# Side-chain changes in a minibinder against a Bacillus DUF1877 protein

The target is a DUF1877 domain-containing protein from Bacillus.

Target sequence: MGMIGQYILVTDEELSKLKNNELDIYFKESDLDIDKSWQLLHFILCGEIGGGEPPLGHVVPLNDSIIDNDSLGTFYLTASEVEEAYSAIQDLNADDFKKMYNFHDLMDEQLYPLVENDDSDEIFEYTYSYFLEIKNLYKQAVSNKQSVIFFIL

Starting minibinder sequence: MTLIEEFDARARRARSPEEFEEAVLRFVRDFAAANGRDYEAYEEELRAALERAVYEEDYVGLFKILRQMGLPNKERFRIFRAFMNYLAR

Predicted structure:
Amino acid sequence: MGMIGQYILVTDEELSKLKNNELDIYFKESDLDIDKSWQLLHFILCGEIGGGEPPLGHVVPLNDSIIDNDSLGTFYLTASEVEEAYSAIQDLNADDFKKMYNFHDLMDEQLYPLVENDDSDEIFEYTYSYFLEIKNLYKQAVSNKQSVIFFIL
Amino acid sequence: MTLIEEFDARARRARSPEEFEEAVLRFVRDFAAANGRDYEAYEEELRAALERAVYEEDYVGLFKILRQMGLPNKERFRIFRAFMNYLAR
């Protein structure tokens, strides 16, 4: 049983309807499923468990721009905020991500879904592979001038 | 020590579901008092939601109430982390 982070790309009109409860977040299939990686990635990128300073805190958004519904949390970014986040990550390669990565800190924070026997290299590959998928998603969103919804079930 | 740090310490020491539930309830009550929120207005629903979270692994109601009470994202996700660590024991 796990809590999965998911993204959907939406137009301004769709975002407005979601904010007014005129659309359900399940109106389409998610554009990206990042599994249980969301708390790890958020902490790696911005050093916080929740909130976090933009633009890096917006890569896995756990911000105060929320849609109140029956989820663990549903967060949104405007197209402008997505552009700012993408600009911050578009040129970050594996070496850059590795500089942000501190397995000892992740274990000390006892972040979900880490367990005692987790391997640092495996967790790095797990988080970095999803970081690359998010980067590609944000590139697509910027190209199409779309907003982002991130939600946890 | 902050309220959330005291919560973390109590949650780590909890040796039963009842002790963990009490750690969460104490934190939420203290947060409400410090921030001018009405804990009593939410207490019955909070206790019910907390029991579903602890015994039925149904967390949505709990975190919805915590959002409604005005807990910031940082505190809510620290409570989430403590929950997951407790259940993994």

All structures and binding effects described here are computed rather than measured.

## 1. E75D

Binder E75, in helix 5, has no stable contact with the target. One would expect the E75D mutant to bind about as tightly as the starting design. The shorter aspartate keeps the charge and likewise finds no partner, and the starting design is retained.

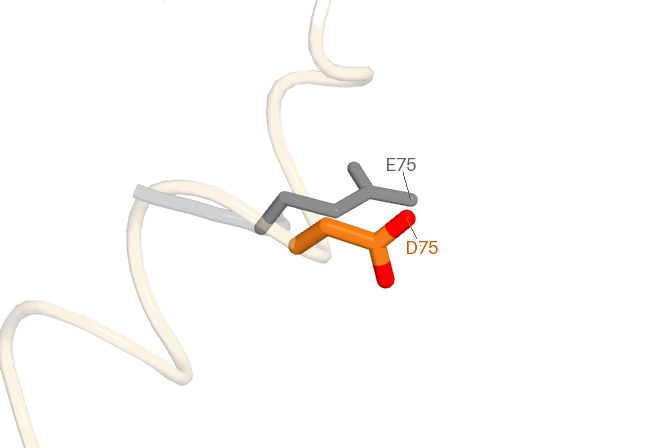
E75D, with the old side chain in gray and the new in orange; target residues, otherwise blue, are too distant to be drawn. The close-ups each come from a single predicted structure, whose polar contacts are dashed; only those that persist from model to model count as bonds in the text.

## 2. R67Y

Binder R67, in helix 4, lies against target I66 and forms a salt bridge with target D68. Here R67Y raises predicted binding and is carried forward. The tyrosine meets target I66 and N69, suggesting that a ring suits this surface better than an ion pair. Binder N73 and R76 also gain hydrogen bonds, although binder K74 loses its salt bridge.

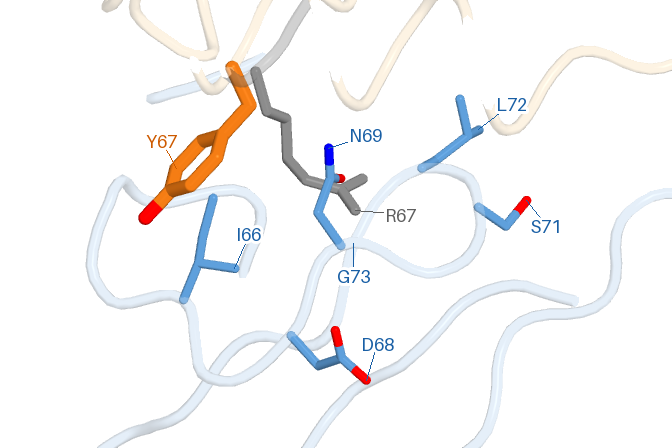
R67Y beside target I66, D68 and N69.

## 3. F77Y+R78H+F80A

In binder helix 5, F77 sits among target W38, I49, G50, L62, F75 and I152. Binder R78 touches target I49, and binder F80 touches target M3, W38, L72 and Y112. Relative to the best design so far, predicted binding deteriorates sharply, and the mutant is discarded. No reliable bound arrangement emerges. Burying a hydroxyl at position 77 or removing the ring at 80 could be costly, but the changes cannot be separated.

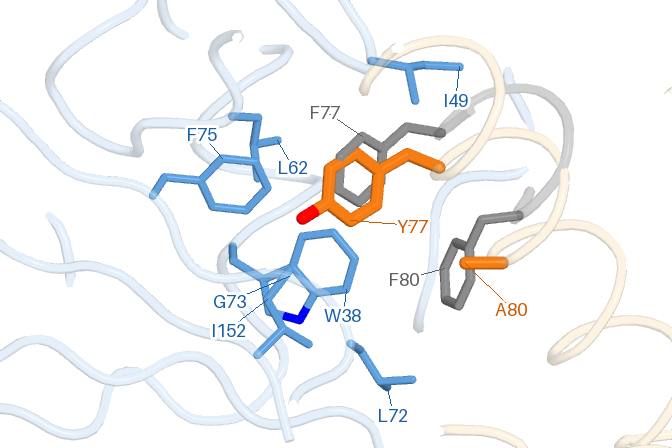
F77Y+F80A with target W38, I49, L62, L72, F75 and I152.

## 4. F80L

The binder's F80 ring spans target M3, W38, L72 and Y112. One would expect the F80L mutant to bind more weakly than the best design so far, so phenylalanine stays. Leucine reaches only target M3, and binder N73 and R76 lose hydrogen bonds. Hydrophobicity alone seems insufficient for a patch that a broad aromatic ring can cover.

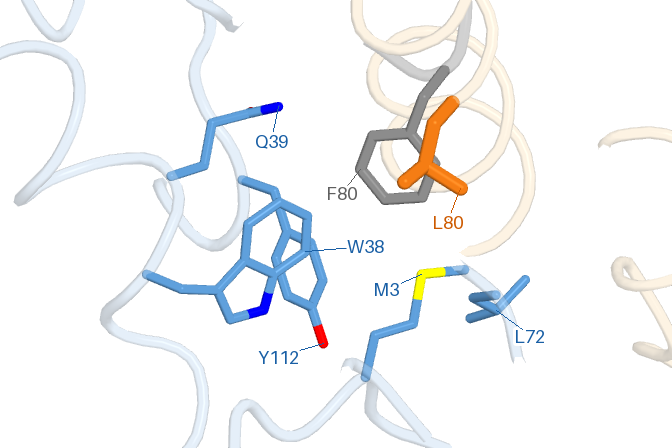
F80L among target M3, W38, Q39, L72 and Y112.

## 5. R12M+R76E+F80L

Binder R12, in helix 1, grazes target Q110. In helix 5, R76 hydrogen-bonds to the target L72 backbone, and F80 covers the patch around target W38. Here R12M+R76E+F80L greatly lowers predicted binding and is dropped. The complex cannot be modelled with confidence. Since F80L alone costs less, one or both arginine changes probably add to the loss, perhaps by making the binder more negative against an acidic target.

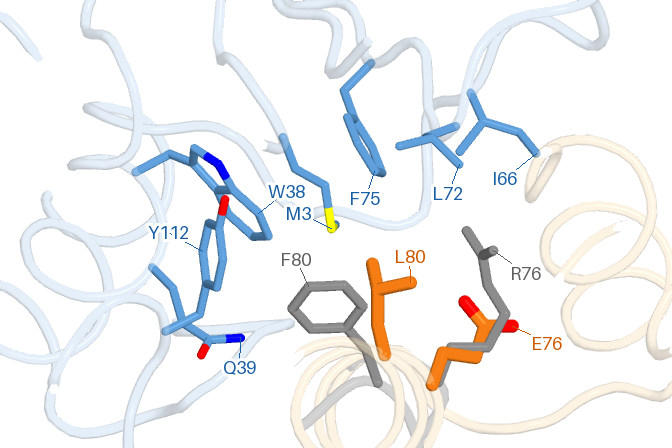
R76E+F80L with target M3, W38, I66, L72 and F75.

## 6. N73T

Binder N73, in helix 5, touches target L62 and hydrogen-bonds to the backbone of target L62 and N63, while its own backbone bonds to target D64. With N73T, predicted binding improves on the best design so far, and the change is kept. Threonine preserves the links to target N63 and D64, adds a side-chain hydrogen bond to D64, and rests against target L62 and F75. A short hydroxyl side chain appears to fit this loop well. Binder K74 also regains its salt bridge with target E48.

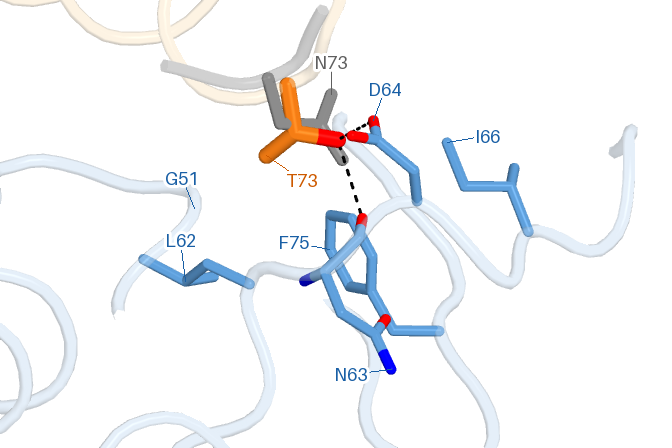
N73T beside target L62, N63, D64 and F75.

## 7. V60I+T73S+M84V

Binder V60, in helix 4, touches target D70 and S71. In helix 5, T73 holds the target's L62–D64 loop, and M84 meets target M3 and Y112. One would expect this mutant to bind more tightly than the best design so far, and all three changes are adopted.

The larger isoleucine additionally reaches target L72. Serine keeps threonine's hydrogen bonds without its packing, and valine only brushes the target. Binder Y59 gains contact with target M1 and L72. Better coverage of L72 may explain the gain, though no change is isolated.

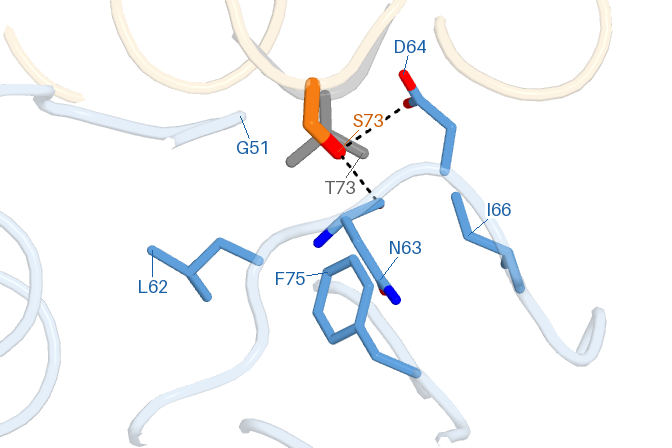
T73S beside target L62, N63, D64 and F75.

## 8. S73E

Binder S73 hydrogen-bonds to target D64 and to the backbone of target N63. Here S73E lowers predicted binding severely, so serine remains. No dependable binding mode is found. Glutamate is probably too long for the site, and it would bring a negative charge close to target D64.

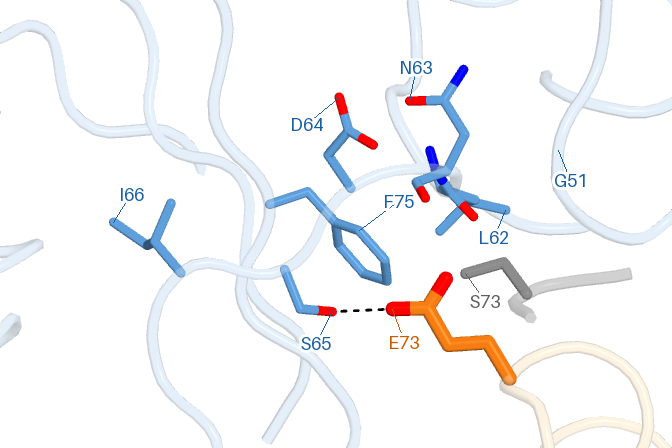
S73E with target N63, D64, S65 and I66.

## 9. Y59I+F63M+R76V+R78Y

In binder helix 4, Y59 touches target M1, M3 and L72, and F63 also meets target L72. In helix 5, R76 now only skims the target, while R78 touches target I49. Relative to the best design so far, predicted binding improves, and all four changes are carried forward.

Binder I59 and M63 both contact target L72, binder Y78 lies against target I49, and binder V76 has no lasting partner. Binder Y67 and F80 lose some packing, including that of F80 against target Y112. The contacts do not explain the gain.

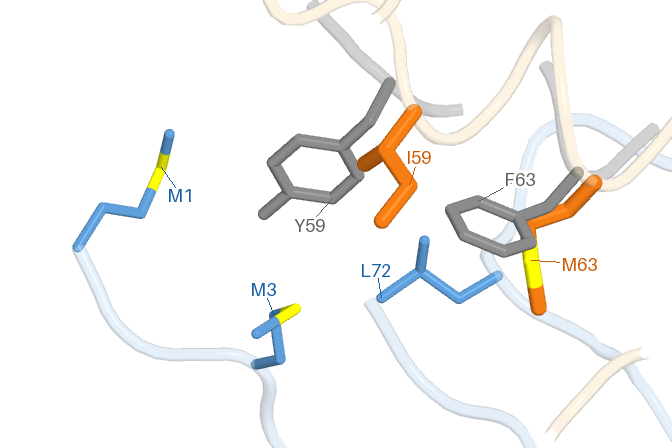
Y59I+F63M with target M1, M3 and L72.

## 10. R15E+S73T+Y86F

Binder R15, in a loop, and Y86, in helix 5, make no stable target contact, whereas S73 bonds to target N63 and D64. One would expect this mutant to bind about as tightly as the best design so far, which stays in place. Threonine keeps the hydrogen bonds and restores packing against target L62 and F75. The hydroxyl shared by serine and threonine therefore seems to matter more than the extra methyl group.

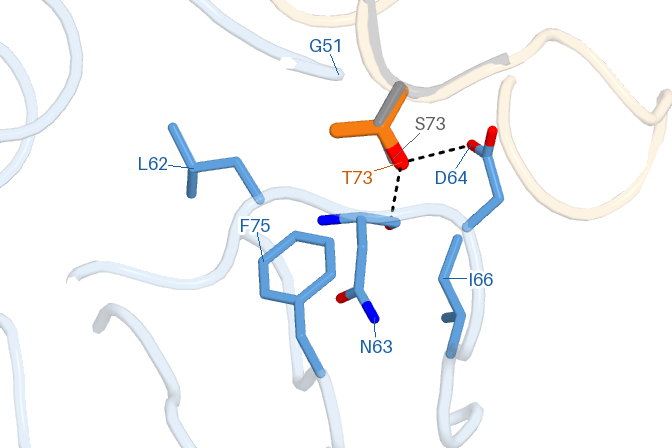
S73T beside target L62, N63, D64 and F75.

## 11. A9E+S73N+K74S+V84M

Binder A9, in helix 1, has no regular target partner. In helix 5, S73 bonds to target N63 and D64, K74 pairs with target E48, and V84 grazes target M3 and Y112. Here the combination lowers predicted binding substantially and is set aside.

Asparagine lacks serine's side-chain bond to target D64, and binder S74 cannot form the salt bridge. Binder R12 also loses its bond to target Q110. These polar losses plausibly outweigh the restored packing of binder M84, while binder E9 remains unengaged.

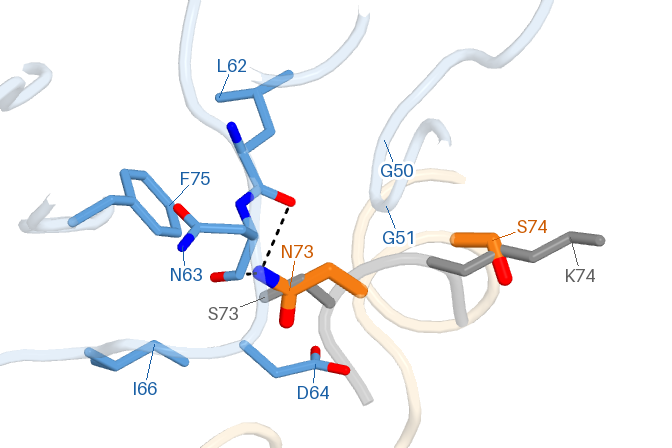
S73N+K74S with target G50, G51, L62, N63 and D64.

## 12. D30E

Binder D30, in helix 2, makes no persistent contact with the target. With D30E, predicted binding is essentially unchanged, and the best design so far stands. Glutamate carries the same charge and also stays out of the interface, which probably explains the neutral result.

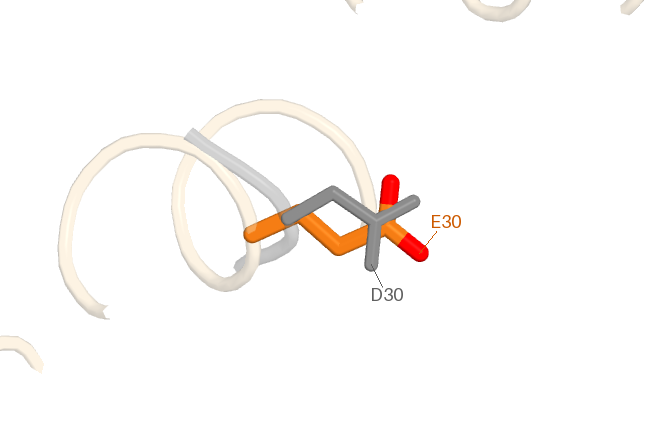
D30E, with no target residue near enough to be drawn.

## 13. K64Y+S73A+R81W

Binder K64, in helix 4, forms a salt bridge with target D70, and binder S73 bonds to target N63 and D64. Binder R81, in helix 5, touches target I49 and engages both the carboxylate and the backbone of target E109. One would expect this mutant to bind far more weakly than the best design so far, and it is not kept.

Tryptophan spreads over target Q39, I49 and Q110–Y112, but tyrosine scarcely reaches target D68, and alanine has no hydroxyl to offer. The new packing apparently cannot replace the lost salt bridges and hydrogen bonds. Binder F77 also loses contact with target W38.

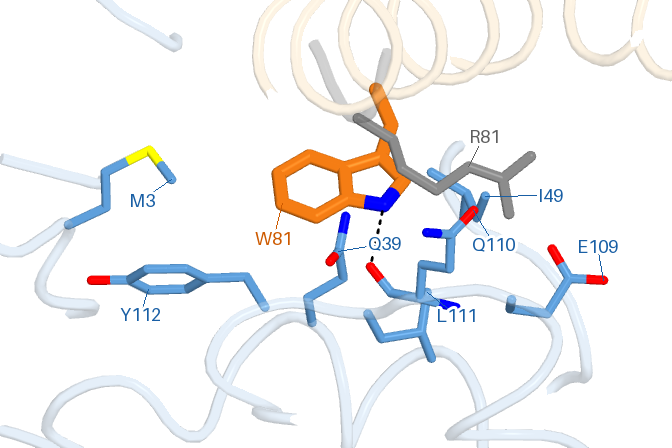
R81W among target Q39, I49, E109, Q110, L111 and Y112.

## 14. Y55D

Binder Y55, in helix 3, has no settled target contact. Here Y55D keeps predicted binding roughly steady and is not adopted. Aspartate finds no partner either, so even a large chemical difference seems tolerable at this position outside the interface.

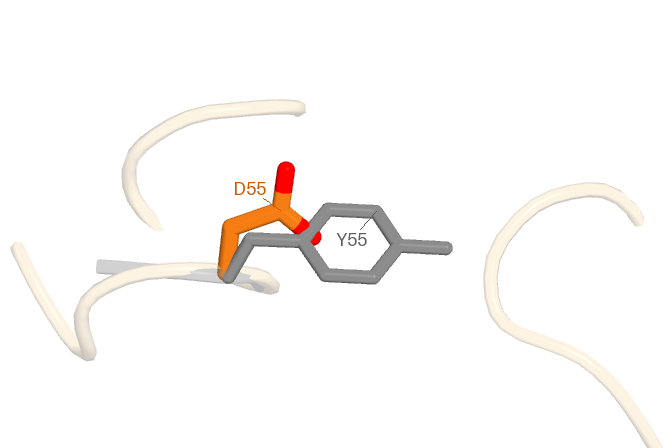
Y55D, with no target residue within drawing distance.

## 15. K64R+K74Q+R81D

Binder K64, K74 and R81 form salt bridges with target D70, E48 and E109, respectively. Relative to the best design so far, predicted binding deteriorates greatly, and the changes are discarded. Arginine turns to target N69, glutamine rests against target G50, and aspartate hydrogen-bonds to target Q39. None retains its salt bridge, so lost charge complementarity is a likely cause, although each position's share is unknown.

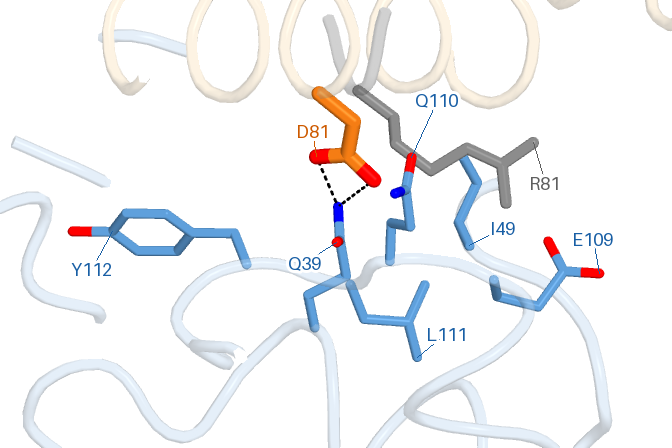
R81D with target Q39, I49, E109 and Q110.

## 16. K64I+S73A+F77R+R81Y

Binder K64 and R81 pair with target D70 and E109, binder S73 bonds to target N63 and D64, and binder F77 fills the pocket around target W38 and L62. One would expect this mutant to bind much more weakly than the best design so far, which is retained. Its placement on the target is uncertain. Putting a charge in a hydrophobic pocket while removing polar anchors could account for the loss.

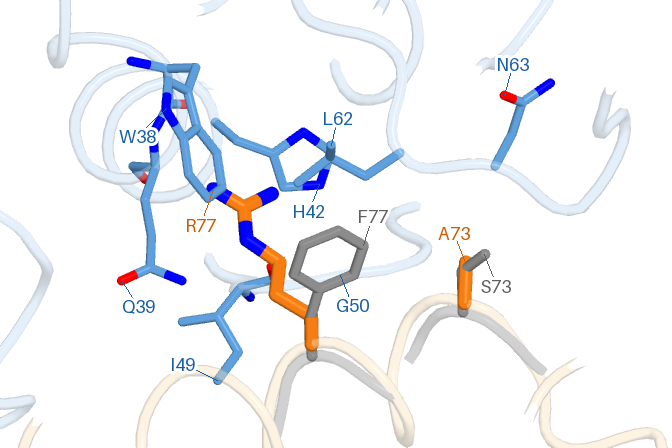
S73A+F77R, laid onto the earlier design's pose, with target W38, H42, I49, L62 and N63.

## 17. Y67L+K74R+R81V

Binder Y67 now lies against target I66 and F75, while binder K74 and R81 pair with target E48 and E109. Here the three changes lower predicted binding steeply and are dropped. No trustworthy complex is available to interpret. Valine cannot reproduce arginine's charge or reach, but the other two changes may also contribute.

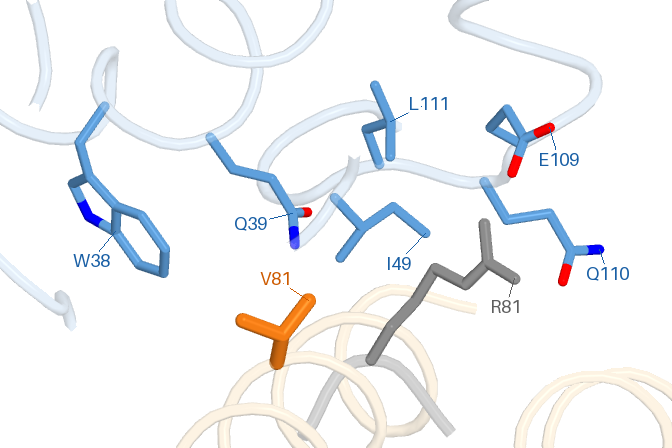
R81V with target W38, Q39, I49 and E109.

## 18. R12L+M63T+F77I+N85S

Binder R12 hydrogen-bonds to target Q110, whose backbone bonds to N85 in binder helix 5. Binder M63 touches target L72, and binder F77 occupies the hydrophobic pocket. Relative to the best design so far, predicted binding deteriorates sharply, and the mutant is set aside.

Isoleucine retains target I49 and G50 but loses target W38, L62, F75 and I152. Threonine still meets target L72 and serine bonds to target Q110, while leucine disengages. An underfilled pocket is the likeliest explanation, though F77I is not tested alone.

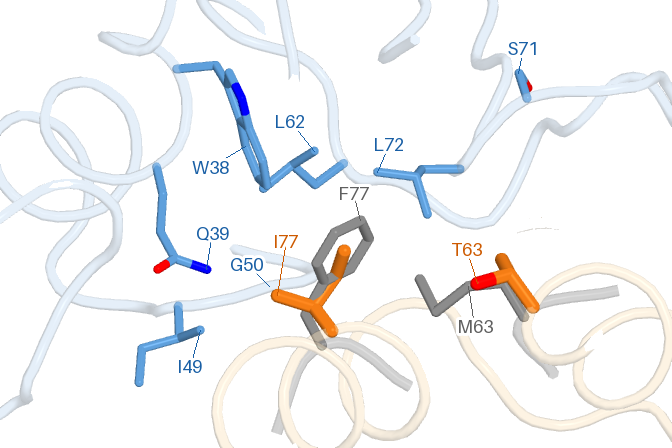
M63T+F77I with target W38, I49, G50, L62 and L72.

## What the predictions favor

The best design overall carries Y59I+V60I+F63M+R67Y+N73S+R76V+R78Y+M84V. It is predicted to bind far better than the starting design, and its interface is modelled with confidence.

Final sequence: MTLIEEFDARARRARSPEEFEEAVLRFVRDFAAANGRDYEAYEEELRAALERAVYEEDIIGLMKILYQMGLPSKEVFYIFRAFVNYLAR

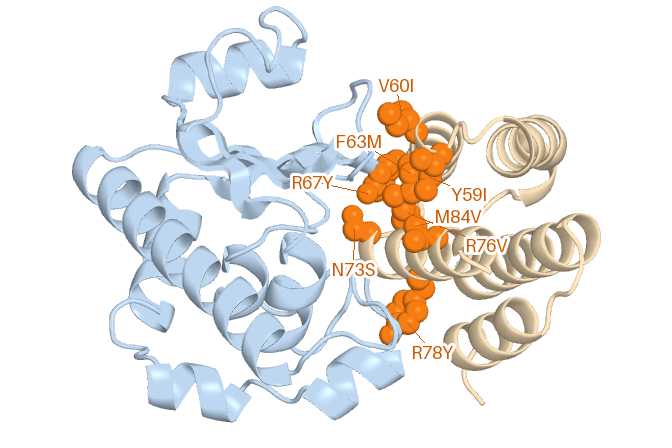
The whole final complex, with the target in pale blue, the binder in pale orange and the side chains that differ from the start as orange spheres.

The predictions favor an interface carried by binder helices 4 and 5, with aromatic side chains at its center. Binder F77 fills the pocket formed by target W38, I49, L62, F75 and I152, and binder F80 covers target M3 and W38. Single changes support phenylalanine over leucine at binder position 80, and tyrosine over arginine at 67, beside target I66. Hydrophobic residues at binder positions 59, 60 and 63 surround target L72, and binder Y78 meets target I49, although these choices are supported only in combination.

Around this center, the predictions favor serine or threonine at binder position 73, bonded to target N63 and D64. They also favor keeping binder K64, K74 and R81 opposite target D70, E48 and E109, a preference inferred from combined changes. Binder R12 and N85 add hydrogen bonds to target Q110, whereas the changes tried at binder positions 30, 55 and 75 make little difference. The changes to avoid are those that shrink the rings at 77 or 80, make 77 polar, put glutamate at 73 or remove its hydroxyl, or strip away the positive charges facing the target's acidic residues.